A nanobody against a MarR family regulator

The nanobody covers a patch of its target, a MarR family transcriptional regulator from Hyphomicrobiales, that is made of a glutamate-rich stretch of helix, the strands beyond it and a neighbouring loop. All structures and binding effects described here come from computation, and none has been measured.

Target sequence: MRALSTRLAVQLRLDLTLHSILNVHMRDETPGSRLRQFGMMAVLIELAANGTPLTVSAVTTMTGMTRGAAELILESLEERGLIRHHWTRNSIGRGKARTYEFTV

Starting nanobody: QVQLQESGGGLVQAGGSLRLSCAASGRTDSRRAMGWFRQAPGKEREFVAAVGWSGINTYYADSVKGRFTISRDNAKNTVFLQMNSLKPEDTAVYYCAGEIRLSSYSDPSKVPYWGKGTQVTVSS

A model of the two together, with the target as the first chain:
Amino acid sequence: MRALSTRLAVQLRLDLTLHSILNVHMRDETPGSRLRQFGMMAVLIELAANGTPLTVSAVTTMTGMTRGAAELILESLEERGLIRHHWTRNSIGRGKARTYEFTV
Amino acid sequence: QVQLQESGGGLVQAGGSLRLSCAASGRTDSRRAMGWFRQAPGKEREFVAAVGWSGINTYYADSVKGRFTISRDNAKNTVFLQMNSLKPEDTAVYYCAGEIRLSSYSDPSKVPYWGKGTQVTVSS
């Protein structure tokens, strides 16, 4: 009940933000790139609704995208200010994973 | 190519404030982050702050959080660093970093364009 209500509220908020994606064009951006950014927001909403941390690995696992392809789209969303990241430390400390969160 | 021109450095007493500017020219429509790094004598160049293209997302080194504020004005292709509560440890040459990627914003080896640097000196 609470997870569904939270998901709906986030989804309604993101609909307003995604309208901004379609109406605010970044330079040299293709229409296909904007649709992929919209699709990535939907993927992130689904992961968050399931309680999954928003990481590149979670995205690639859910979608089958390559890591590089996912990173390019996520970086575009971050440049727009729709998401931001912080680093989560791996248990061994030899690498760090970017974990994303919604800014709005 | 992108050219970066810093301004606003100088001498200031501890506890004081200073505002750095960095104007970008050339190919400035890349939709990429910009940032600031600094290098004290005898030390490696270290990350200070970064800002995403939209101006919404900002990132800071732990040593400057709460004291420094990064911002940008895309109409002027300019990034700013407001430095408050300055300490002698902030003394360094400050470098503007252009077209950085948010995935590696704190890594100086990944910066494609550097400014020439502006000296900031904080006296006791």

Residues are numbered sequentially along each chain, without an antibody numbering scheme. At the start, the binder's CDR1 meets the target loop at Met26 and Arg27, CDR2 follows the target from Glu78 to Arg84, and CDR3 reaches the helix, His85 and Arg98. Every mutation is in the binder, and each mutant is built on and compared with the current lead, initially the starting nanobody.

1. What does Arg101Tyr do in CDR3? The mutant ranks far worse. The binder's arginine lies against the target's Glu75, whereas the tyrosine version has no reliable docking position. Losing a positive charge beside an acidic helix is a plausible cause.

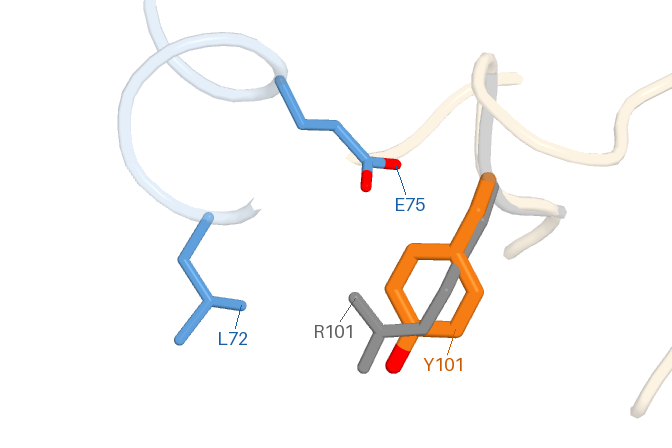
Arg101Tyr laid onto the earlier pose near target Leu72 and Glu75, with the old side chain gray, the new one orange and target residues blue. Throughout, dashed lines are the polar contacts of just the one model drawn; only those that persist from model to model count as bonds in the text.

2. How does Asn57Gln, which lengthens a CDR2 amide, fare? It ranks better and becomes the current lead. Like asparagine, glutamine hydrogen-bonds to the target backbone at Glu78 and Ile83, but it also rests against Glu78 and turns a packing contact with Arg84 into a hydrogen bond. The extra reach probably helps, although the binder's Arg31 and Ala33 lose contacts.

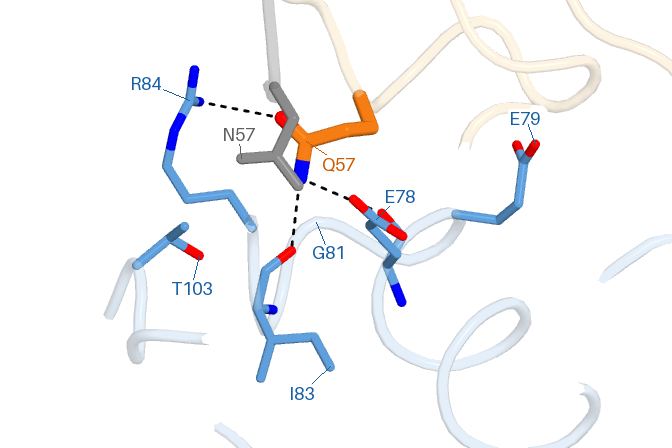
Asn57Gln with target Glu78, Glu79, Gly81, Ile83, Arg84 and Thr103.

3. What follows from Leu102Asp in CDR3? It is predicted to be strongly deleterious. Leucine nestles against the target's Glu78 and Glu79, and with aspartate the complex cannot be modelled with confidence. Glutamate stems offer a nonpolar surface for leucine, while their tips would be expected to repel another carboxylate.

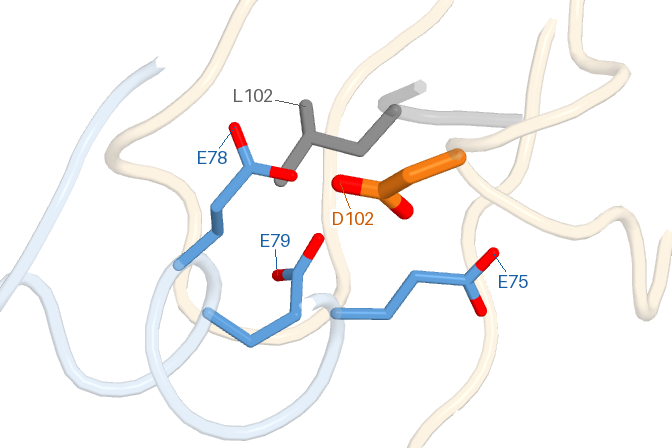
Leu102Asp with target Glu75, Glu78 and Glu79.

4. What if Thr58Gln and Tyr59Asp are made together in CDR2? The pair underperforms badly in silico. In the current lead, Thr58 bonds through its backbone to the target's Arg84, while Tyr59 hydrogen-bonds to Glu78 and His85 and packs against Arg84 and His85. The mutant finds no dependable pose. Trading the ring for an acid near Glu78 looks costly, but the two effects cannot be separated.

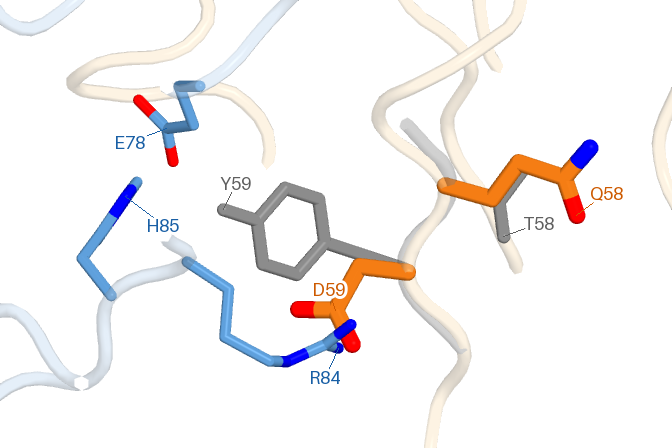
Thr58Gln and Tyr59Asp laid onto the earlier pose, with target Glu78, Arg84 and His85.

5. And Ser103Glu, further along CDR3? This mutant is expected to be a much weaker binder. Serine sits against the target's Arg98, so glutamate might seem to offer a salt bridge, yet no convincing complex emerges. The longer side chain may not fit, or its charge may be too near the acidic helix.

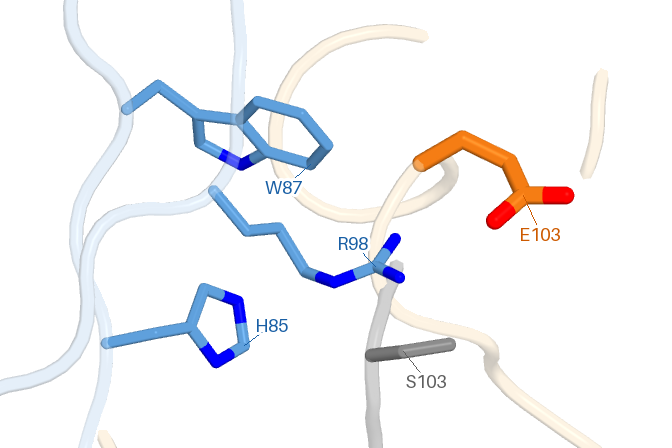
Ser103Glu laid onto the earlier pose, with target His85, Trp87 and Arg98.

6. How does Tyr59Arg compare with the current lead? It ranks far worse. Tyrosine's network with the target's Glu78, Arg84 and His85 gives way to an uncertain pose. Arginine could in principle pair with Glu78, but it lacks the aromatic ring and would bring positive charge toward Arg84, either of which could explain the result.

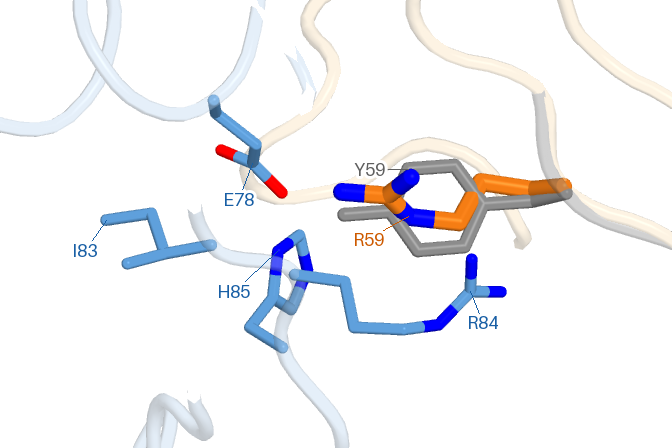
Tyr59Arg laid onto the earlier pose, with target Glu78, Ile83, Arg84 and His85.

7. What comes of Thr58Trp with Tyr59His? Together they are predicted to be highly deleterious. No trustworthy pose remains to show Thr58's backbone bond to the target's Arg84, or the contacts Tyr59 makes. Histidine keeps a ring but may be too short to reach Glu78, and the bulky tryptophan could contribute as well.

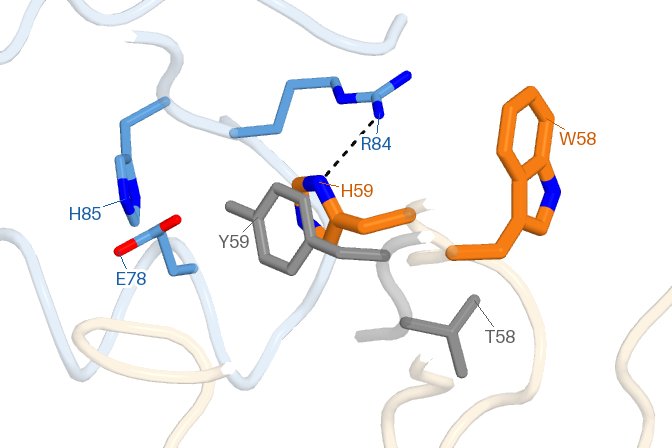
Thr58Trp and Tyr59His with target Glu78, Arg84 and His85.

8. What is the effect of the added methyl group in Ser103Thr? The mutant ranks far worse. Threonine leans on the target's Arg98 just as serine does, while elsewhere the binder's Ser54 rearranges its bonds to Glu79 and Arg31 meets Met26. These contacts do not explain so large a drop, though the glutamate result also hints at limited room at position 103.

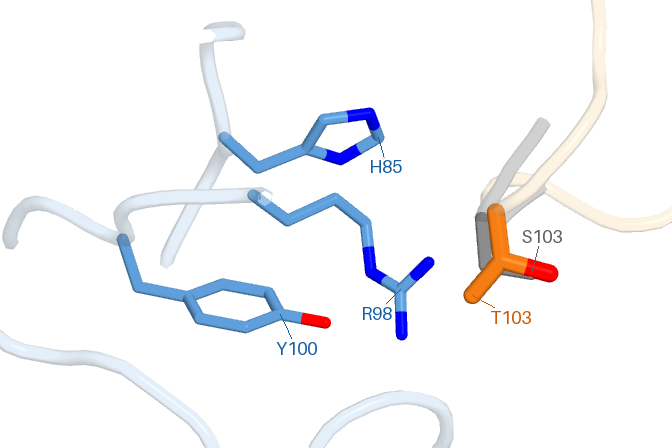
Ser103Thr with target His85, Arg98 and Tyr100.

9. What about Ala33Gly in CDR1 combined with Ser103Ala? The double mutant outperforms the current lead in silico and replaces it. Position 33 has no stable target contact before or after, and Ala103 keeps serine's packing against the target's Arg98. A small side chain evidently can serve there, but the contacts do not reveal why the design improves or which mutation deserves the credit.

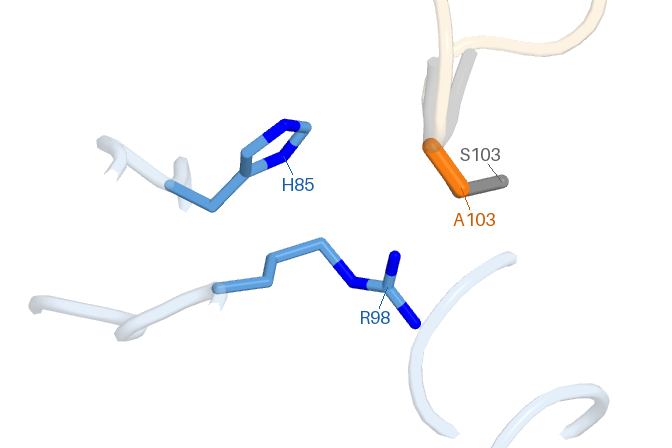
Ser103Ala with target His85 and Arg98.

10. How does the neutral amide of Leu102Asn perform? It is expected to give a weaker binder. In place of leucine's packing on the target's Glu78 and Glu79, asparagine hydrogen-bonds to both, touches Glu75 and bonds through its backbone to His85. Meanwhile the binder's Gln57 loses its bond to the Glu78 backbone. New polar contacts, which must compete with water, apparently do not repay these losses.

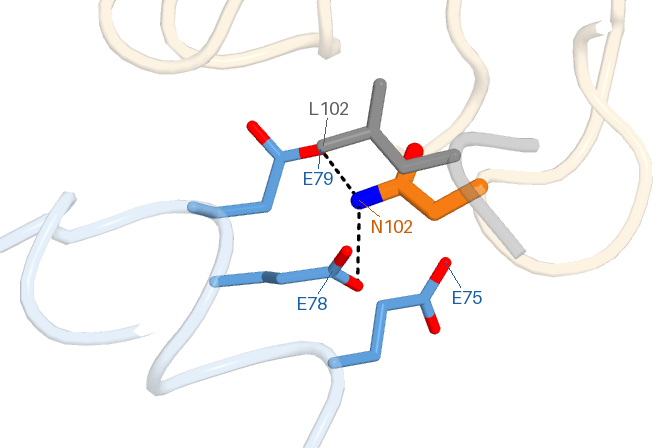
Leu102Asn with target Glu75, Glu78 and Glu79.

11. Does Arg31Lys in CDR1 make a difference? It is predicted to be neutral, and the current lead keeps its arginine. That arginine hydrogen-bonds to the backbone of the target's Arg27, and lysine reaches the backbone of both Arg27 and Asp28. Either long, positive donor seems adequate in this pose.

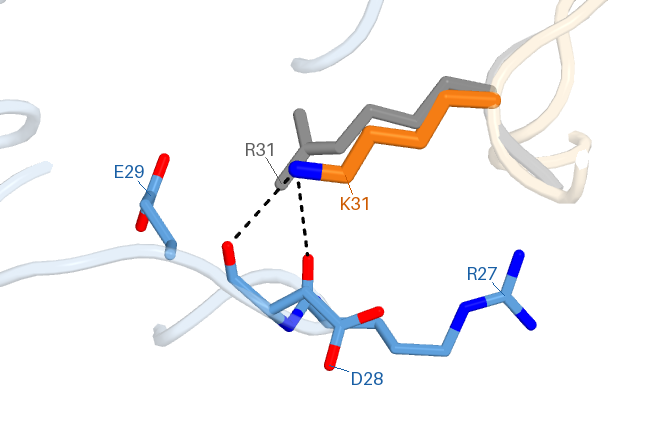
Arg31Lys with target Arg27, Asp28 and Glu29.

12. What happens when Tyr59Arg is paired with Leu102Glu? The mutant underperforms by a wide margin in silico, with no credible docked position. It gives up the tyrosine that spans the target's Glu78, Arg84 and His85, along with the leucine on Glu78 and Glu79. Tyr59Arg is very damaging alone in mutant 6, so the glutamate's share is unknown, though charge repulsion is likely.

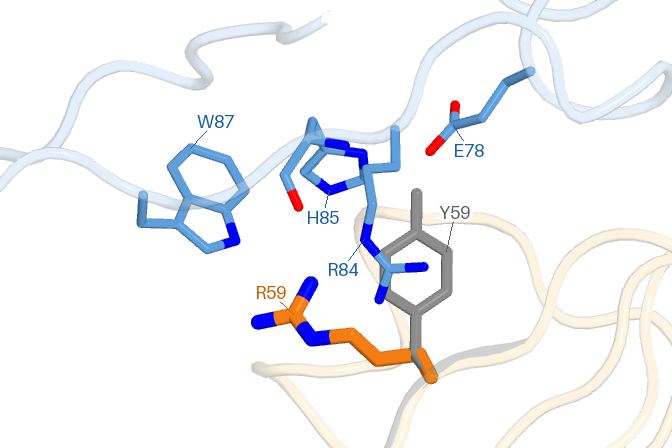
Tyr59Arg laid onto the earlier pose, with target Glu78, Arg84, His85 and Trp87.

13. Where does the reversion Gln57Asn leave the design? It ranks worse. Asparagine retains the bonds to the target backbone at Glu78 and Ile83, but loses the packing on Glu78 and the hydrogen bond to Arg84. Contacts shift elsewhere too, including a new salt bridge from the binder's Arg32 to the target's Glu75. The result mirrors mutant 2 and supports the longer amide.

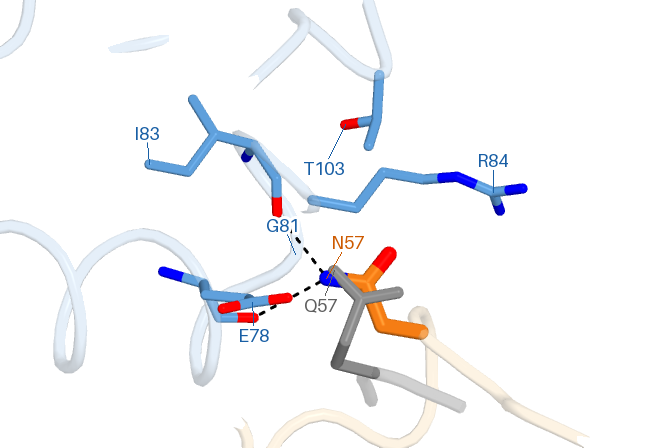
Gln57Asn with target Glu78, Gly81, Ile83, Arg84 and Thr103.

14. And Gln57Trp at the same position? A far weaker binder is expected. Glutamine's links to the target's Glu78, Ile83 and Arg84 give way to a complex too uncertain to interpret. An amide can both donate and accept hydrogen bonds, whereas the indole only donates and is probably too large here.

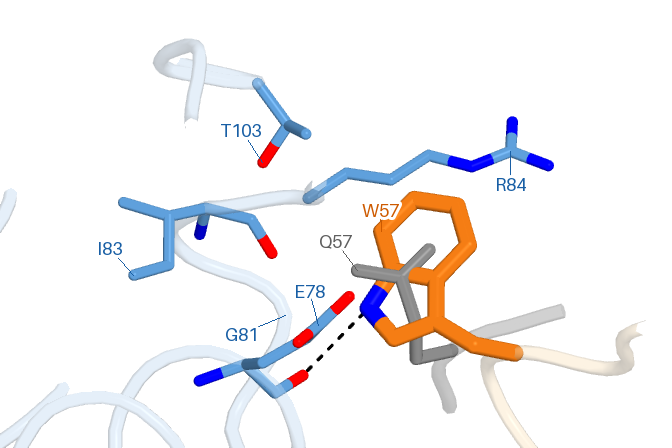
Gln57Trp with target Glu78, Gly81, Ile83, Arg84 and Thr103.

15. What does Ser54Asn bring to CDR2? It is predicted to be beneficial, and this mutant becomes the current lead. Serine hydrogen-bonds to the target's Glu79, while asparagine only grazes Arg80 and Gly81. The whole binder shifts: its Arg31 now packs on the target's Val24 and bonds to the His25 backbone, although its Ser30 and Trp53 lose contacts and the Arg27 residues of the two chains come close. The gain may stem from this new seating, since asparagine itself touches so little.

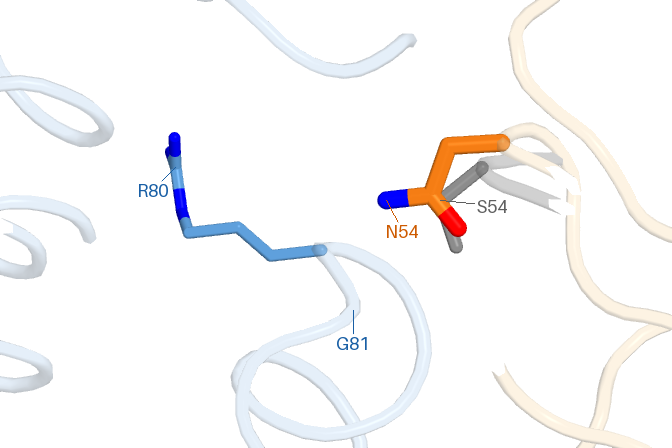
Ser54Asn with target Arg80 and Gly81, the old binder laid onto the new pose.

16. How does Arg101His fare in the shifted pose? It ranks far worse. Both side chains merely brush the target's Glu79, so direct contacts do not explain the loss. As with tyrosine in mutant 1, a largely uncharged residue replaces arginine, suggesting a role in attracting the acidic helix or in shaping CDR3.

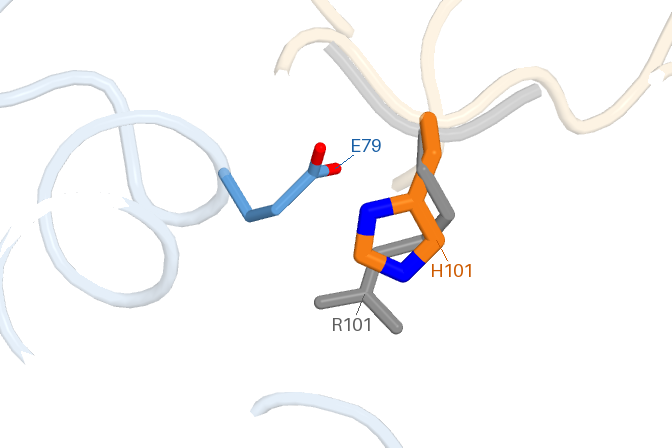
Arg101His with target Glu79.

17. What results from Ile56Asn in CDR2 plus Tyr105Ser in CDR3? The pair underperforms in silico. Position 56 moves from the target's Thr103 to Arg80, and Ser105 makes no lasting contact where tyrosine lay against His85. The pose shifts again, taking the binder's Arg31 away from the target's Val24 and His25. Lost packing at either position could be responsible.

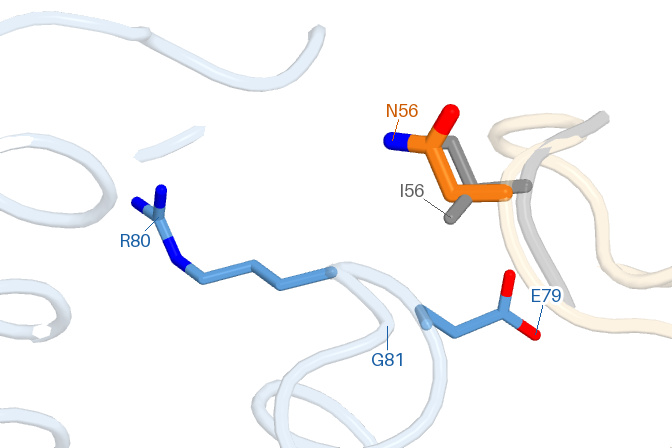
Ile56Asn with target Glu79, Arg80 and Gly81, the old binder laid onto the new pose.

18. What if Arg31Tyr accompanies Arg101Gly? The combination is predicted to be severely deleterious, and its pose is unresolved. In the current lead, Arg31 engages the target's Val24, His25 and Met26, while Arg101 skims Glu79. The other replacements of Arg101 rank far worse on their own, so this result says little about tyrosine at position 31.

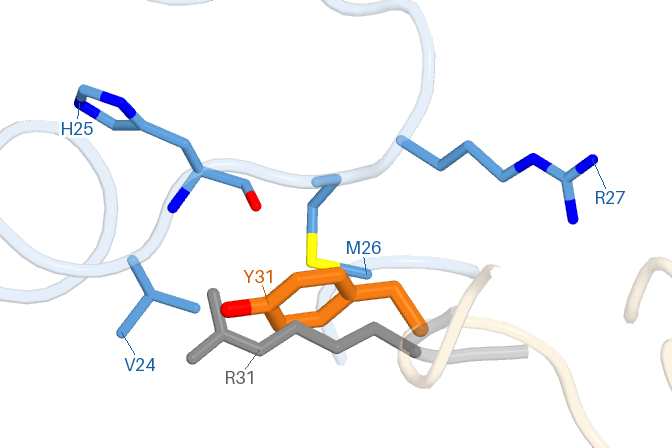
Arg31Tyr laid onto the earlier pose, with target Val24, His25, Met26 and Arg27.

19. How do Ser30Gly and Arg31Pro act together in CDR1? The mutant ranks far worse. Gly30 gains a backbone bond to the target's Arg27, which serine hardly touches. Proline keeps arginine's contact with Met26 but loses the packing on Val24 and the bond to the His25 backbone. Those losses or an altered loop shape may be the cause, and neither mutation is tested alone.

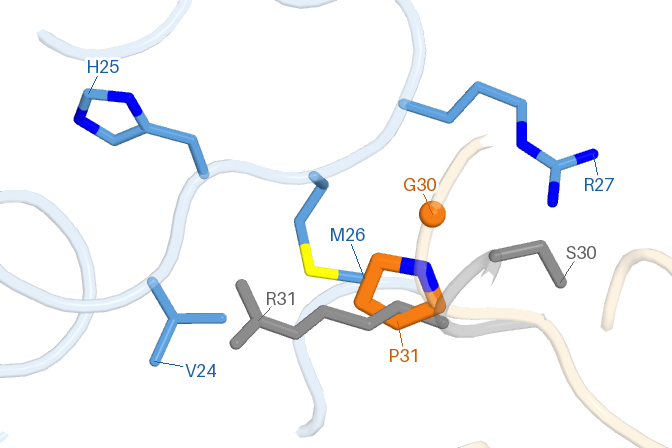
Ser30Gly and Arg31Pro with target Val24, His25, Met26 and Arg27.

The best design overall is mutant 15, which carries Ala33Gly, Ser54Asn, Asn57Gln and Ser103Ala. It ranks far better than the starting nanobody, and its predicted interface is moderately confident.

Final nanobody: QVQLQESGGGLVQAGGSLRLSCAASGRTDSRRGMGWFRQAPGKEREFVAAVGWNGIQTYYADSVKGRFTISRDNAKNTVFLQMNSLKPEDTAVYYCAGEIRLASYSDPSKVPYWGKGTQVTVSS

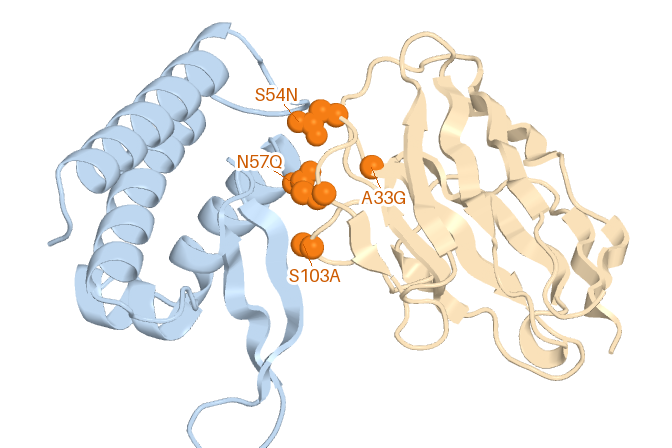
The whole final complex, with the target pale blue, the binder pale orange and side chains that differ from the start as orange spheres.

What, then, does this target want from a binder? In CDR2, the predictions favor glutamine at 57, reaching the target backbone at Glu78 and Ile83, and tyrosine at 59, bonding to Glu78 while lying against Arg84 and His85. Asparagine is preferred to serine at 54, perhaps for the pose it allows. In CDR3 they favor arginine at 101 near the acidic helix, nonpolar leucine at 102 on Glu78 and Glu79, and a very small residue at 103 beside Arg98.

At the target loop, the modelled binder packs Arg31 and Trp53 on Val24 and Met26, and its Arg32 and Glu99 form salt bridges with the target's Asp28 and Arg27, respectively. Of these binder positions only 31 is varied, and it appears to suit a long, positive donor. Ile56 and Tyr105 supply packing that seems worth keeping, though they are tested only together.

The predictions argue against acids at binder positions 102 and 103, even a small increase in bulk at 103, tryptophan at 57, and replacing Tyr59 or Arg101. They also caution against judging a mutation by its hydrogen bonds alone, since Leu102Asn adds them and ranks worse, while Ser54Asn gives them up and ranks better.